The target is a DUF1311 domain-containing protein from Enterobacter, and the sequence here may be just one domain of it. The site is largely helical, with hydrophobic side chains beside an acidic stretch.

Target sequence: MKVIYQKIYTIIESRNVPDVAKNFELAQKSWLVSRENWCDVQGFMIGSPMYSVFRMDMNISRVDDLNDLLDQIQN

The starting binder is an antibody Fv: VH: EVQLVESGGGLVQPGGSLRLSCAASGFTISDGPMHWVRKAPGKGLEWVARIDIGKGRTRYADSVKGRFTISADTSKNTAYLQMNSLRAEDTAVYYCSRLDFGPYGPKFYWGQGTLVTVSS VL: DIQMTQSPSSLSASVGDRVTITCRASQDVDDALAWYQEKPGKAPKLLIYSADFLESGVPSRFSGSRSGTDFTLTISSLQPEDFATYYCQQLLGRHDTFGQGTKVEIK

Co-folded model of the target and the binder:
């Protein structure tokens, strides 16, 4: 995830759109917080191994969304 | 009882086309990703393509991008691989698969494979 | 793209030996790694998912582990039926790439 995030951030930054770069950073930070909190709820209320399973599934889905964004902006 | 059944393999000349089908039963293909994986003679497993039907998303290995198209028909619970501009190096057994860690437990399903031979 | 470097490419071992196969990812893949066993004329069989979870029905002599981007499949006591080719696959990147494979031959 870190590698794909940094590729996108570098492209946004190179286009001199600082408000967009800030929003992208905030979106990812907020998503990471949401992932942790959601996985904590799953682990506590349903039990292990649901924390690890949901975290992995969320990570896979997010990386694929970030790859779509990269494809859209690499023209 | 989960089953994936590939069909449509055969002998084709270089530059030709084939369409592979993957009929699924025991699960709904739109609930997660579907994959094509191939094994060429004397070589290892190579991931070819993925479709996530729910998101309308496709991914391709660089070796096939622009020549192959993965698709699905949810009414038939069937995935497809349209293979165009075939080359000798595309000769392989092609597997249809579900390869998903999933929030509801892992789903790793494989078909029996279908042989594609690209030769003069 | 994420490259999976698998080693060794082949090995020979005796029944009862401890066998270790490694995969290195070119970048972080989290725990999104599976290990497969492939025998001639058969579809790949899942052994390990999410780096270290044993698939149902797989003998307990198989185990997986992770250290950063280094992943290991271990067979604690090799059996005659373990003659096969083993693959890792990452499922986090844009492309769901496999390692090159490791052929295990029984002496």
């Amino acid at each position: 995830m870190k590698v794909i995030y940094q590729k996108i951030y570098t492209i946004i930054e190179s286009r001199n759109v600082p408000d967009v770069a800030k929003n992208f950073e905030l979106a990812q930070k907020s998503w990471l917080v949401s992932r942790e909190n959601w996985c904590d709820v799953q682990g506590f209320m349903i039990g292990s191994p649901m924390y690890s399973v949901f975290r992995m599934d969320m990570n896979i889905s997010r990386v694929d969304d970030l790859n779509d964004l990269l494809d859209q902006i690499q023209n | 009882e989960v089953q994936l059944v590939e069909s449509g393999g055969g002998l084709v000349q270089p530059g030709g086309s084939l369409r592979l089908s993957c009929a699924a039963s025991g699960f709904t293909i739109s609930d997660g990703p579907m994959h094509w994986v191939r094994k060429a003679p004397g070589k290892g497993l190579e991931w070819v393509a993925r479709i996530d039907i729910g998101k309308g998303r496709t991914r391709y290995a660089d070796s096939v991008k622009g020549r192959f198209t993965i698709s699905a028909d949810t009414s038939k619970n069937t995935a497809y691989l349209q293979m165009n501009s075939l080359r000798a190096e595309d000769t392989a057994v092609y597997y249809c698969s579900r390869l998903d860690f999933g929030p509801y437990g892992p789903k790793f399903y494989w078909g029996q494979g279908t042989l594609v031979t690209v030769s003069s | 793209d994420i490259q999976m470097t698998q080693s060794p490419s082949s090995l020979s071992a005796s029944v009862g030996d401890r066998v270790t196969i490694t995969c290195r990812a070119s970048q972080d893949v989290d725990d999104a790694l599976a290990w497969y066993q492939e025998k001639p004329g058969k579809a790949p069989k899942l052994l390990i998912y999410s780096a270290d979870f044993l698939e149902s029905g797989v003998p307990s002599r198989f185990s997986g582990s992770r250290s950063g981007t280094d992943f290991t499949l271990t067979i604690s006591s090799l059996q005659p039926e373990d003659f096969a080719t083993y693959y890792c696959q990452q499922l986090l990147g844009r492309h769901d790439t496999f390692g090159q494979g490791t052929k295990v031959e029984i002496k």

Numbering runs sequentially along each chain. All structures and outcomes here are computed, and none is confirmed by experiment.

At the outset, heavy-chain arginines face target D64, D65 and D68, while heavy F101 and light A32 lie against target M56 and I60. Each step mutates the template, meaning the best design so far, and is compared with it.

## Step 1: light D30E

Light D30E is predicted to be tolerated, with little change either way. In CDR-L1, aspartate hydrogen-bonds to target N59. The longer glutamate keeps both bond and charge and also rests against N59, to no clear benefit. The template keeps D30.

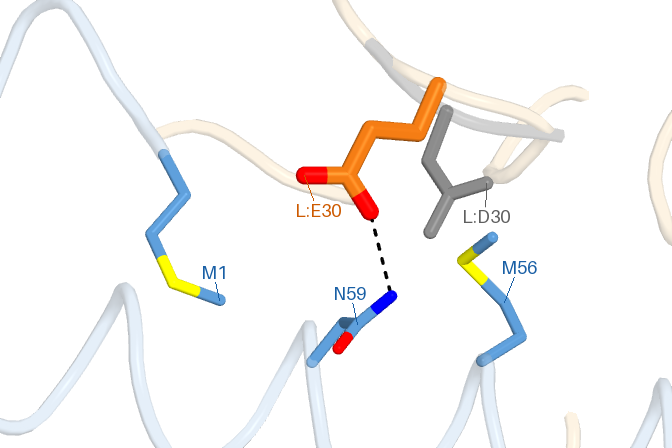
Light D30E beside target M1, M56 and N59, with the old side chain gray, the new one orange and the target's residues blue. These views use one predicted model apiece and draw its polar contacts as dashes; the description keeps to bonds found in a majority of the models.

## Step 2: heavy F101M, light D30N and L91V

Together, heavy F101M, light D30N and light L91V are predicted to be severely damaging. The variant cannot be placed reliably on the target and is dropped. It gives up the CDR-H3 ring covering target M56 and I60, the charge beside N59 and a leucine grazing I60. Any of these could be responsible.

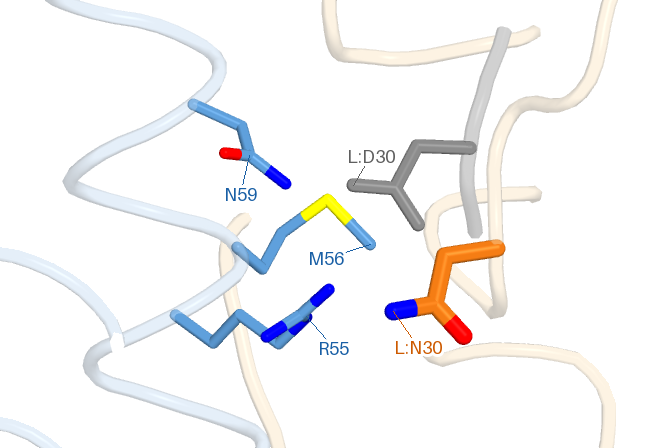
Light D30N near target R55, M56 and N59, with the variant overlaid on the earlier pose.

## Step 3: heavy R57M

With heavy R57M, predicted binding is weaker. This CDR-H2 arginine forms salt bridges with target D64, D65 and D68, whereas methionine merely leans on D64. Heavy R59 also loses its bridge to D64. The acidic patch seems to need charge as well as length, so R57 stays.

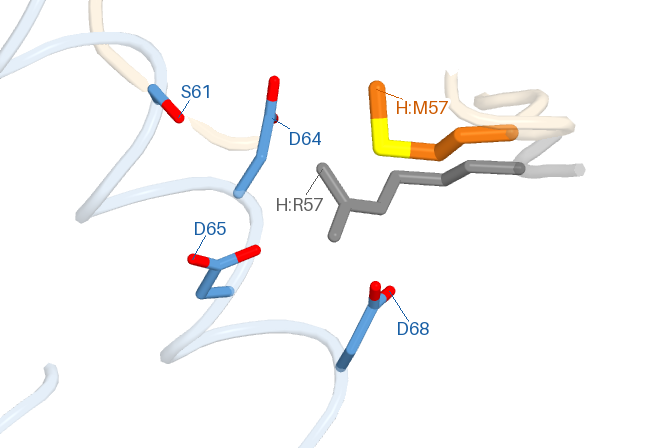
Heavy R57M with target S61, D64, D65 and D68.

## Step 4: heavy P103A

Heavy P103A leaves predicted binding essentially unchanged. The CDR-H3 proline sits against target F54 and D57, while alanine only brushes I46 and M50. Heavy F101 trades target I60 for V53 and D57, and heavy P106 reaches V53, which may compensate. The template stands.

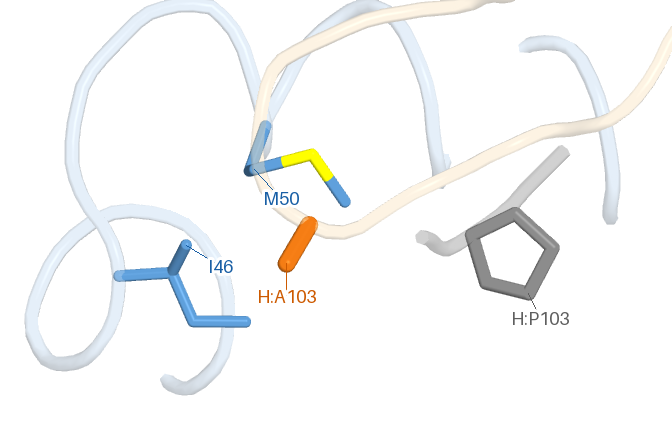
Heavy P103A near target I46 and M50, with the old binder overlaid on the new pose.

## Step 5: light Q27W

Light Q27W makes a poorer predicted binder. The CDR-L1 glutamine rests on target V3, but with tryptophan the binding arrangement becomes uncertain. A bulky ring may fit badly here, though no dependable contacts show why. Q27 remains.

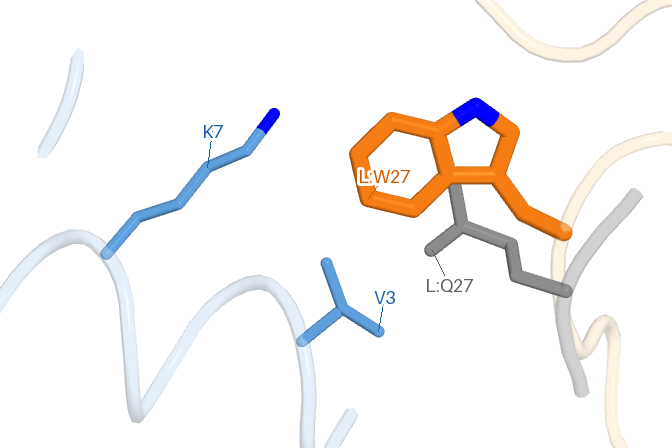
Light Q27W near target V3 and K7.

## Step 6: light F53A

Light F53A is predicted to be tolerated. The CDR-L2 ring only skims target P49, and alanine only skims S52. Light-chain neighbors gain contacts with target S52, V53 and R55, while heavy CDR-H3 loses contacts with D57 and I60. These shifts may cancel, and the mutation is not kept.

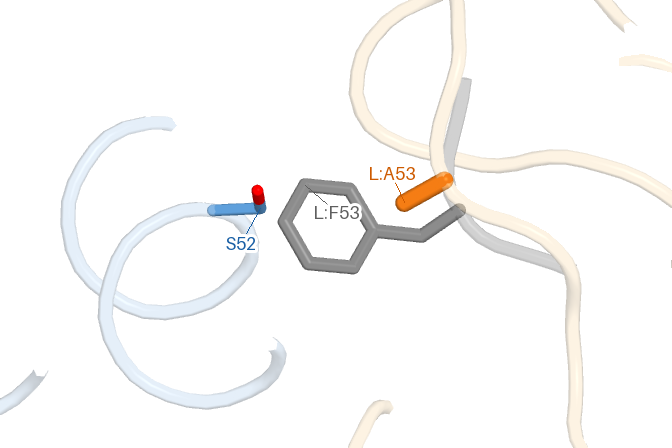
Light F53A beside target S52, with the old binder overlaid on the new pose.

## Step 7: light Y49W

Light Y49W is predicted to be advantageous. This framework tyrosine has no consistent contact with the target, whereas tryptophan lies across P49, S52 and V53. Heavy F101 shifts from target I60 to V53, and light F53 settles onto P49. The larger ring probably reaches mostly nonpolar surface that tyrosine leaves uncovered. W49 joins the template.

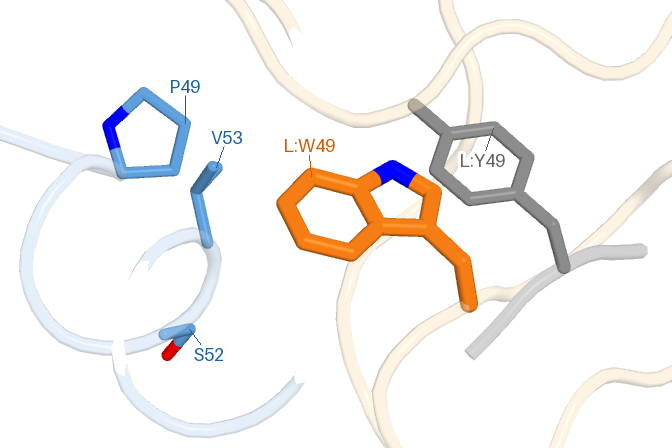
Light Y49W with target P49, S52 and V53.

## Step 8: light D31E, A32R and L92R

Combining light D31E, A32R and L92R gives a much poorer predicted binder, with no trustworthy placement. In the template, light D31 and A32 graze target M56, and L92 in CDR-L3 covers N59, I60 and V63. Long, charged arginines plausibly suit this hydrophobic surface badly, but no mutation is tested separately. All are discarded.

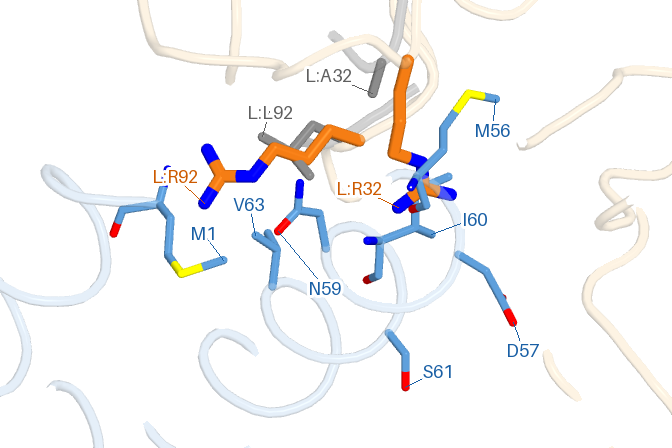
Light L92R and A32R near target M56, N59, I60 and V63, with the variant overlaid on the earlier pose.

## Step 9: heavy P103T, light A32P and G93A

Predicted binding is far weaker with heavy P103T, light A32P and light G93A. The original residues only brush the target, at P49 and M50, at M56 and at V63 respectively, and the variant's position is unresolved. Exchanging prolines and glycines could reshape the loops, though that is conjecture. The template is unchanged.

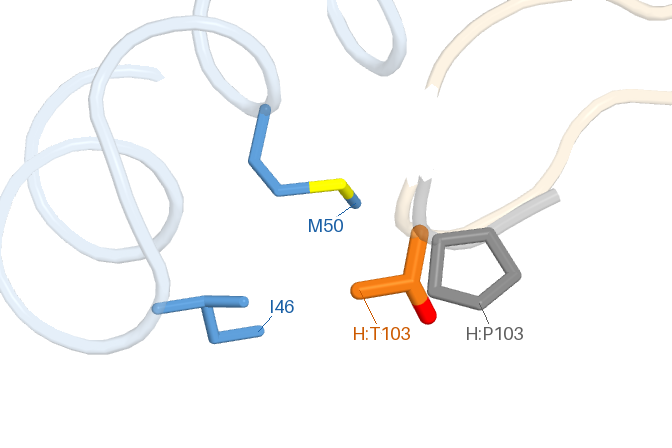
Heavy P103T near target I46 and M50.

## Step 10: light D31Q

With light D31Q, predicted binding is stronger. Aspartate grazes target R55 and M56, and glutamine only M56, so direct contacts do not explain the gain. It may be indirect: light D30 now rests against target R55, and heavy F101 returns from V53 to I60. Q31 is carried forward.

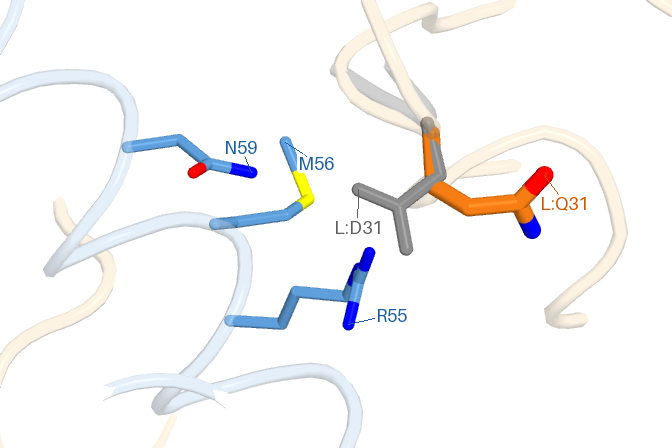
Light D31Q with target R55, M56 and N59.

## Step 11: heavy F108A

Heavy F108A is predicted to be damaging. Neither side chain at this CDR-H3 position makes lasting contact with the target, and heavy F101 even regains target V53. The contacts offer no explanation. F108 stays in the template.

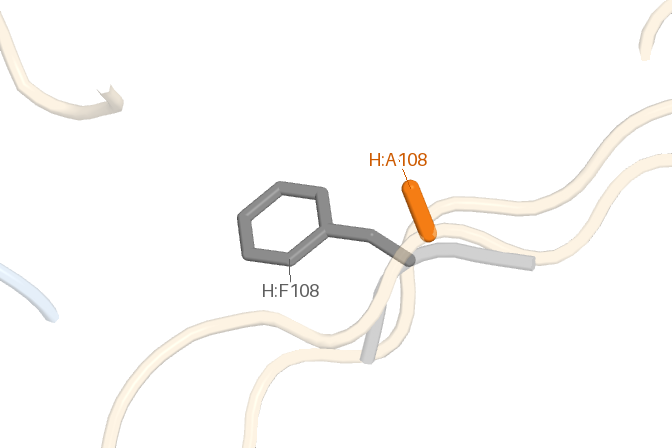
Heavy F108A, with no target residue close enough to be drawn.

## Step 12: heavy R50N

Heavy R50N yields a far poorer predicted binder. The CDR-H2 arginine forms a salt bridge with target D64, which the shorter, neutral asparagine cannot replace. Across the interface, light W49 loses target P49 and S52, and light D30 loses R55. The bridge may therefore help position the whole Fv, and R50 is retained.

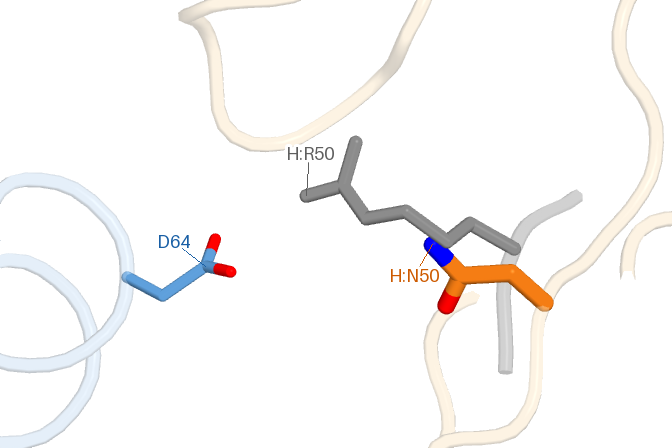
Heavy R50N with target D64.

## Step 13: heavy P106V and F108A, light A32V

Heavy P106V, heavy F108A and light A32V together make a better predicted binder. Where light A32 only skims target M56, valine nestles against M56, N59 and I60. Heavy position 106 gives up target V53 and just grazes M56, while heavy F101 picks up V53. Heavy A108 makes no steady contact.

Filling space beside the target's hydrophobic residues is an attractive explanation, but the credit belongs to the set. All three enter the template, even though F108A alone is predicted to be damaging.

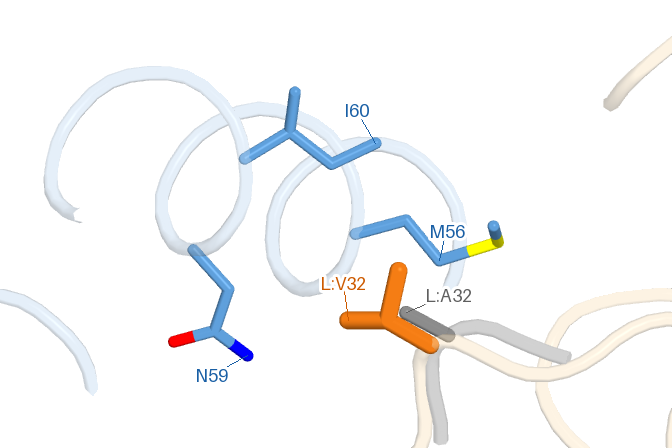
Light A32V with target M56, N59 and I60.

## Step 14: light W49S

Predicted binding is weaker after light W49S. Tryptophan covers target P49, S52 and V53, while serine hardly reaches M56. Light S50 picks up target S52 and heavy V106 picks up V53, apparently without making up the loss. As in step 7, a large ring seems to suit this patch, and W49 stays.

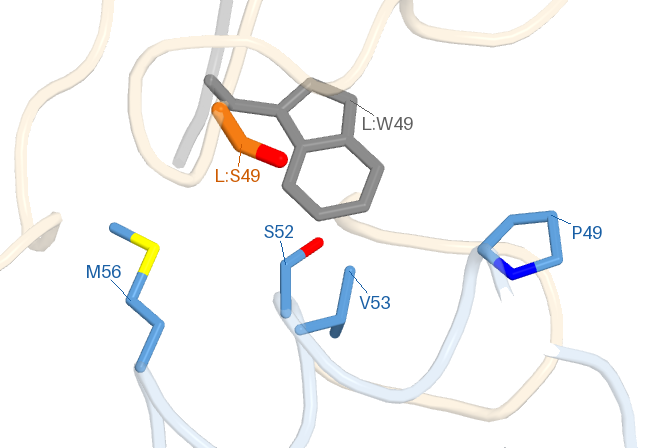
Light W49S with target P49, S52, V53 and M56.

## Step 15: heavy R57H, light D28I and Q31W

The combination of heavy R57H, light D28I and light Q31W is predicted to be highly damaging. Histidine hydrogen-bonds to target D64 and D68, but arginine's salt bridges are gone. The light-chain positions remain marginal, brushing target M1 and R55 respectively. Lost charge would agree with step 3, although the other mutations may contribute. None is adopted.

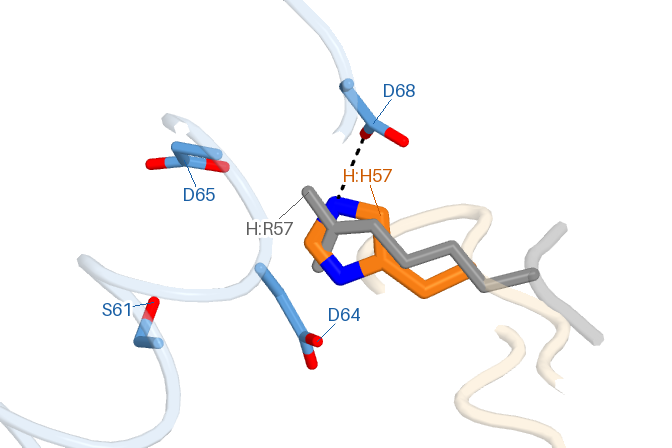
Heavy R57H with target S61, D64, D65 and D68.

## Step 16: light D30T

Light D30T makes predicted binding much weaker. In this template, aspartate forms a salt bridge with target R55, besides hydrogen-bonding to N59 and resting against it. Threonine keeps only the hydrogen bond, and light V32 also loses target N59. Since glutamate is tolerated in step 1, negative charge is probably what matters. D30 remains.

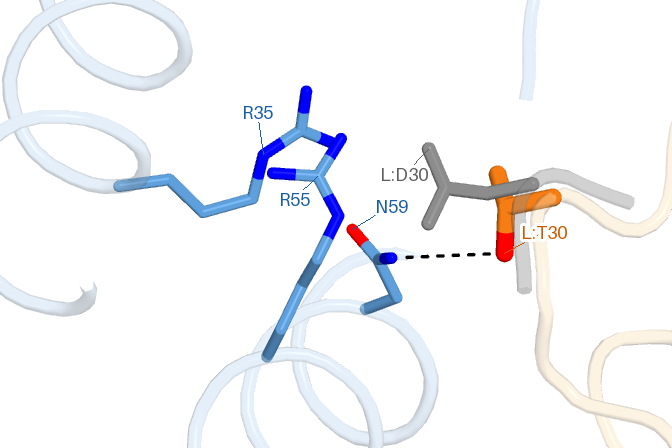
Light D30T with target R35, R55 and N59.

## Step 17: heavy R59Y and G102L, light F53N

Heavy R59Y, heavy G102L and light F53N give a poorer predicted binder. Tyrosine hydrogen-bonds to target D64 but lacks arginine's salt bridges to D64 and D68, and heavy D52 now sits near the like-charged D64. Leucine, like glycine, only grazes target M50 and V53. Light position 53 swaps contact with target P49 for a hydrogen bond to S52. Electrostatics may explain the decline, but no mutation is isolated, and the set is dropped.

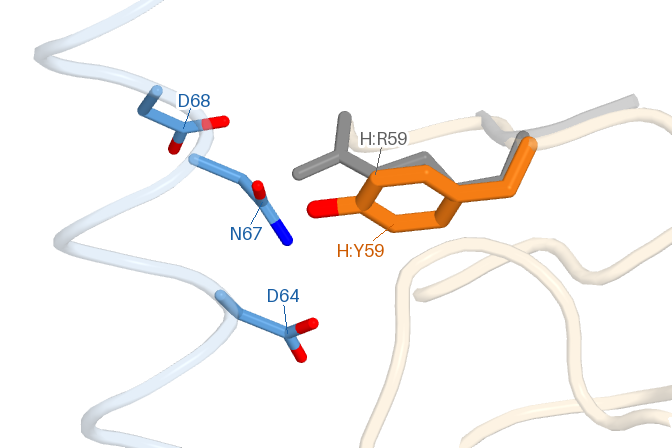
Heavy R59Y with target D64, N67 and D68.

## The resulting design

The best design comes from step 13 and carries light D31Q, A32V and Y49W with heavy P106V and F108A. It is a far better predicted binder than the start, with a confidently modelled interface.

Its sequence: VH: EVQLVESGGGLVQPGGSLRLSCAASGFTISDGPMHWVRKAPGKGLEWVARIDIGKGRTRYADSVKGRFTISADTSKNTAYLQMNSLRAEDTAVYYCSRLDFGPYGVKAYWGQGTLVTVSS VL: DIQMTQSPSSLSASVGDRVTITCRASQDVDQVLAWYQEKPGKAPKLLIWSADFLESGVPSRFSGSRSGTDFTLTISSLQPEDFATYYCQQLLGRHDTFGQGTKVEIK

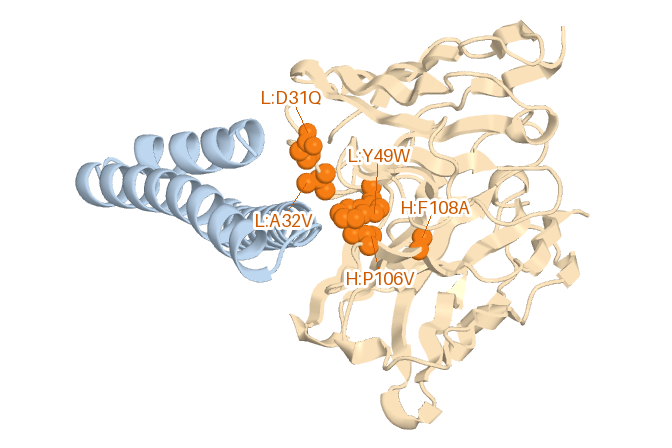
The final complex, with the target pale blue, the binder pale orange and the side chains that differ from the start as orange spheres.

## What this target wants

The predictions favor long, positive side chains facing target D64, D65 and D68, supplied by heavy R50 and R57 and, less conclusively, R59. Opposite target R55 and N59, they favor an acidic residue at light 30, with neutral glutamine preferred to aspartate at light 31.

Hydrophobic contacts carry the rest. Light 49 benefits from tryptophan over target P49, S52 and V53. Heavy F101 and light V32 cover target M56 and I60, and light L92 meets V63, although none is tested alone. Heavy K55 and light R94 add polar contacts with target S61, N67 and D71 but are never varied.

The predictions argue against neutralizing heavy R50, heavy R57 or light D30, shrinking light W49, or putting tryptophan at light 27. More tentatively, they discourage arginines against the target's hydrophobic center.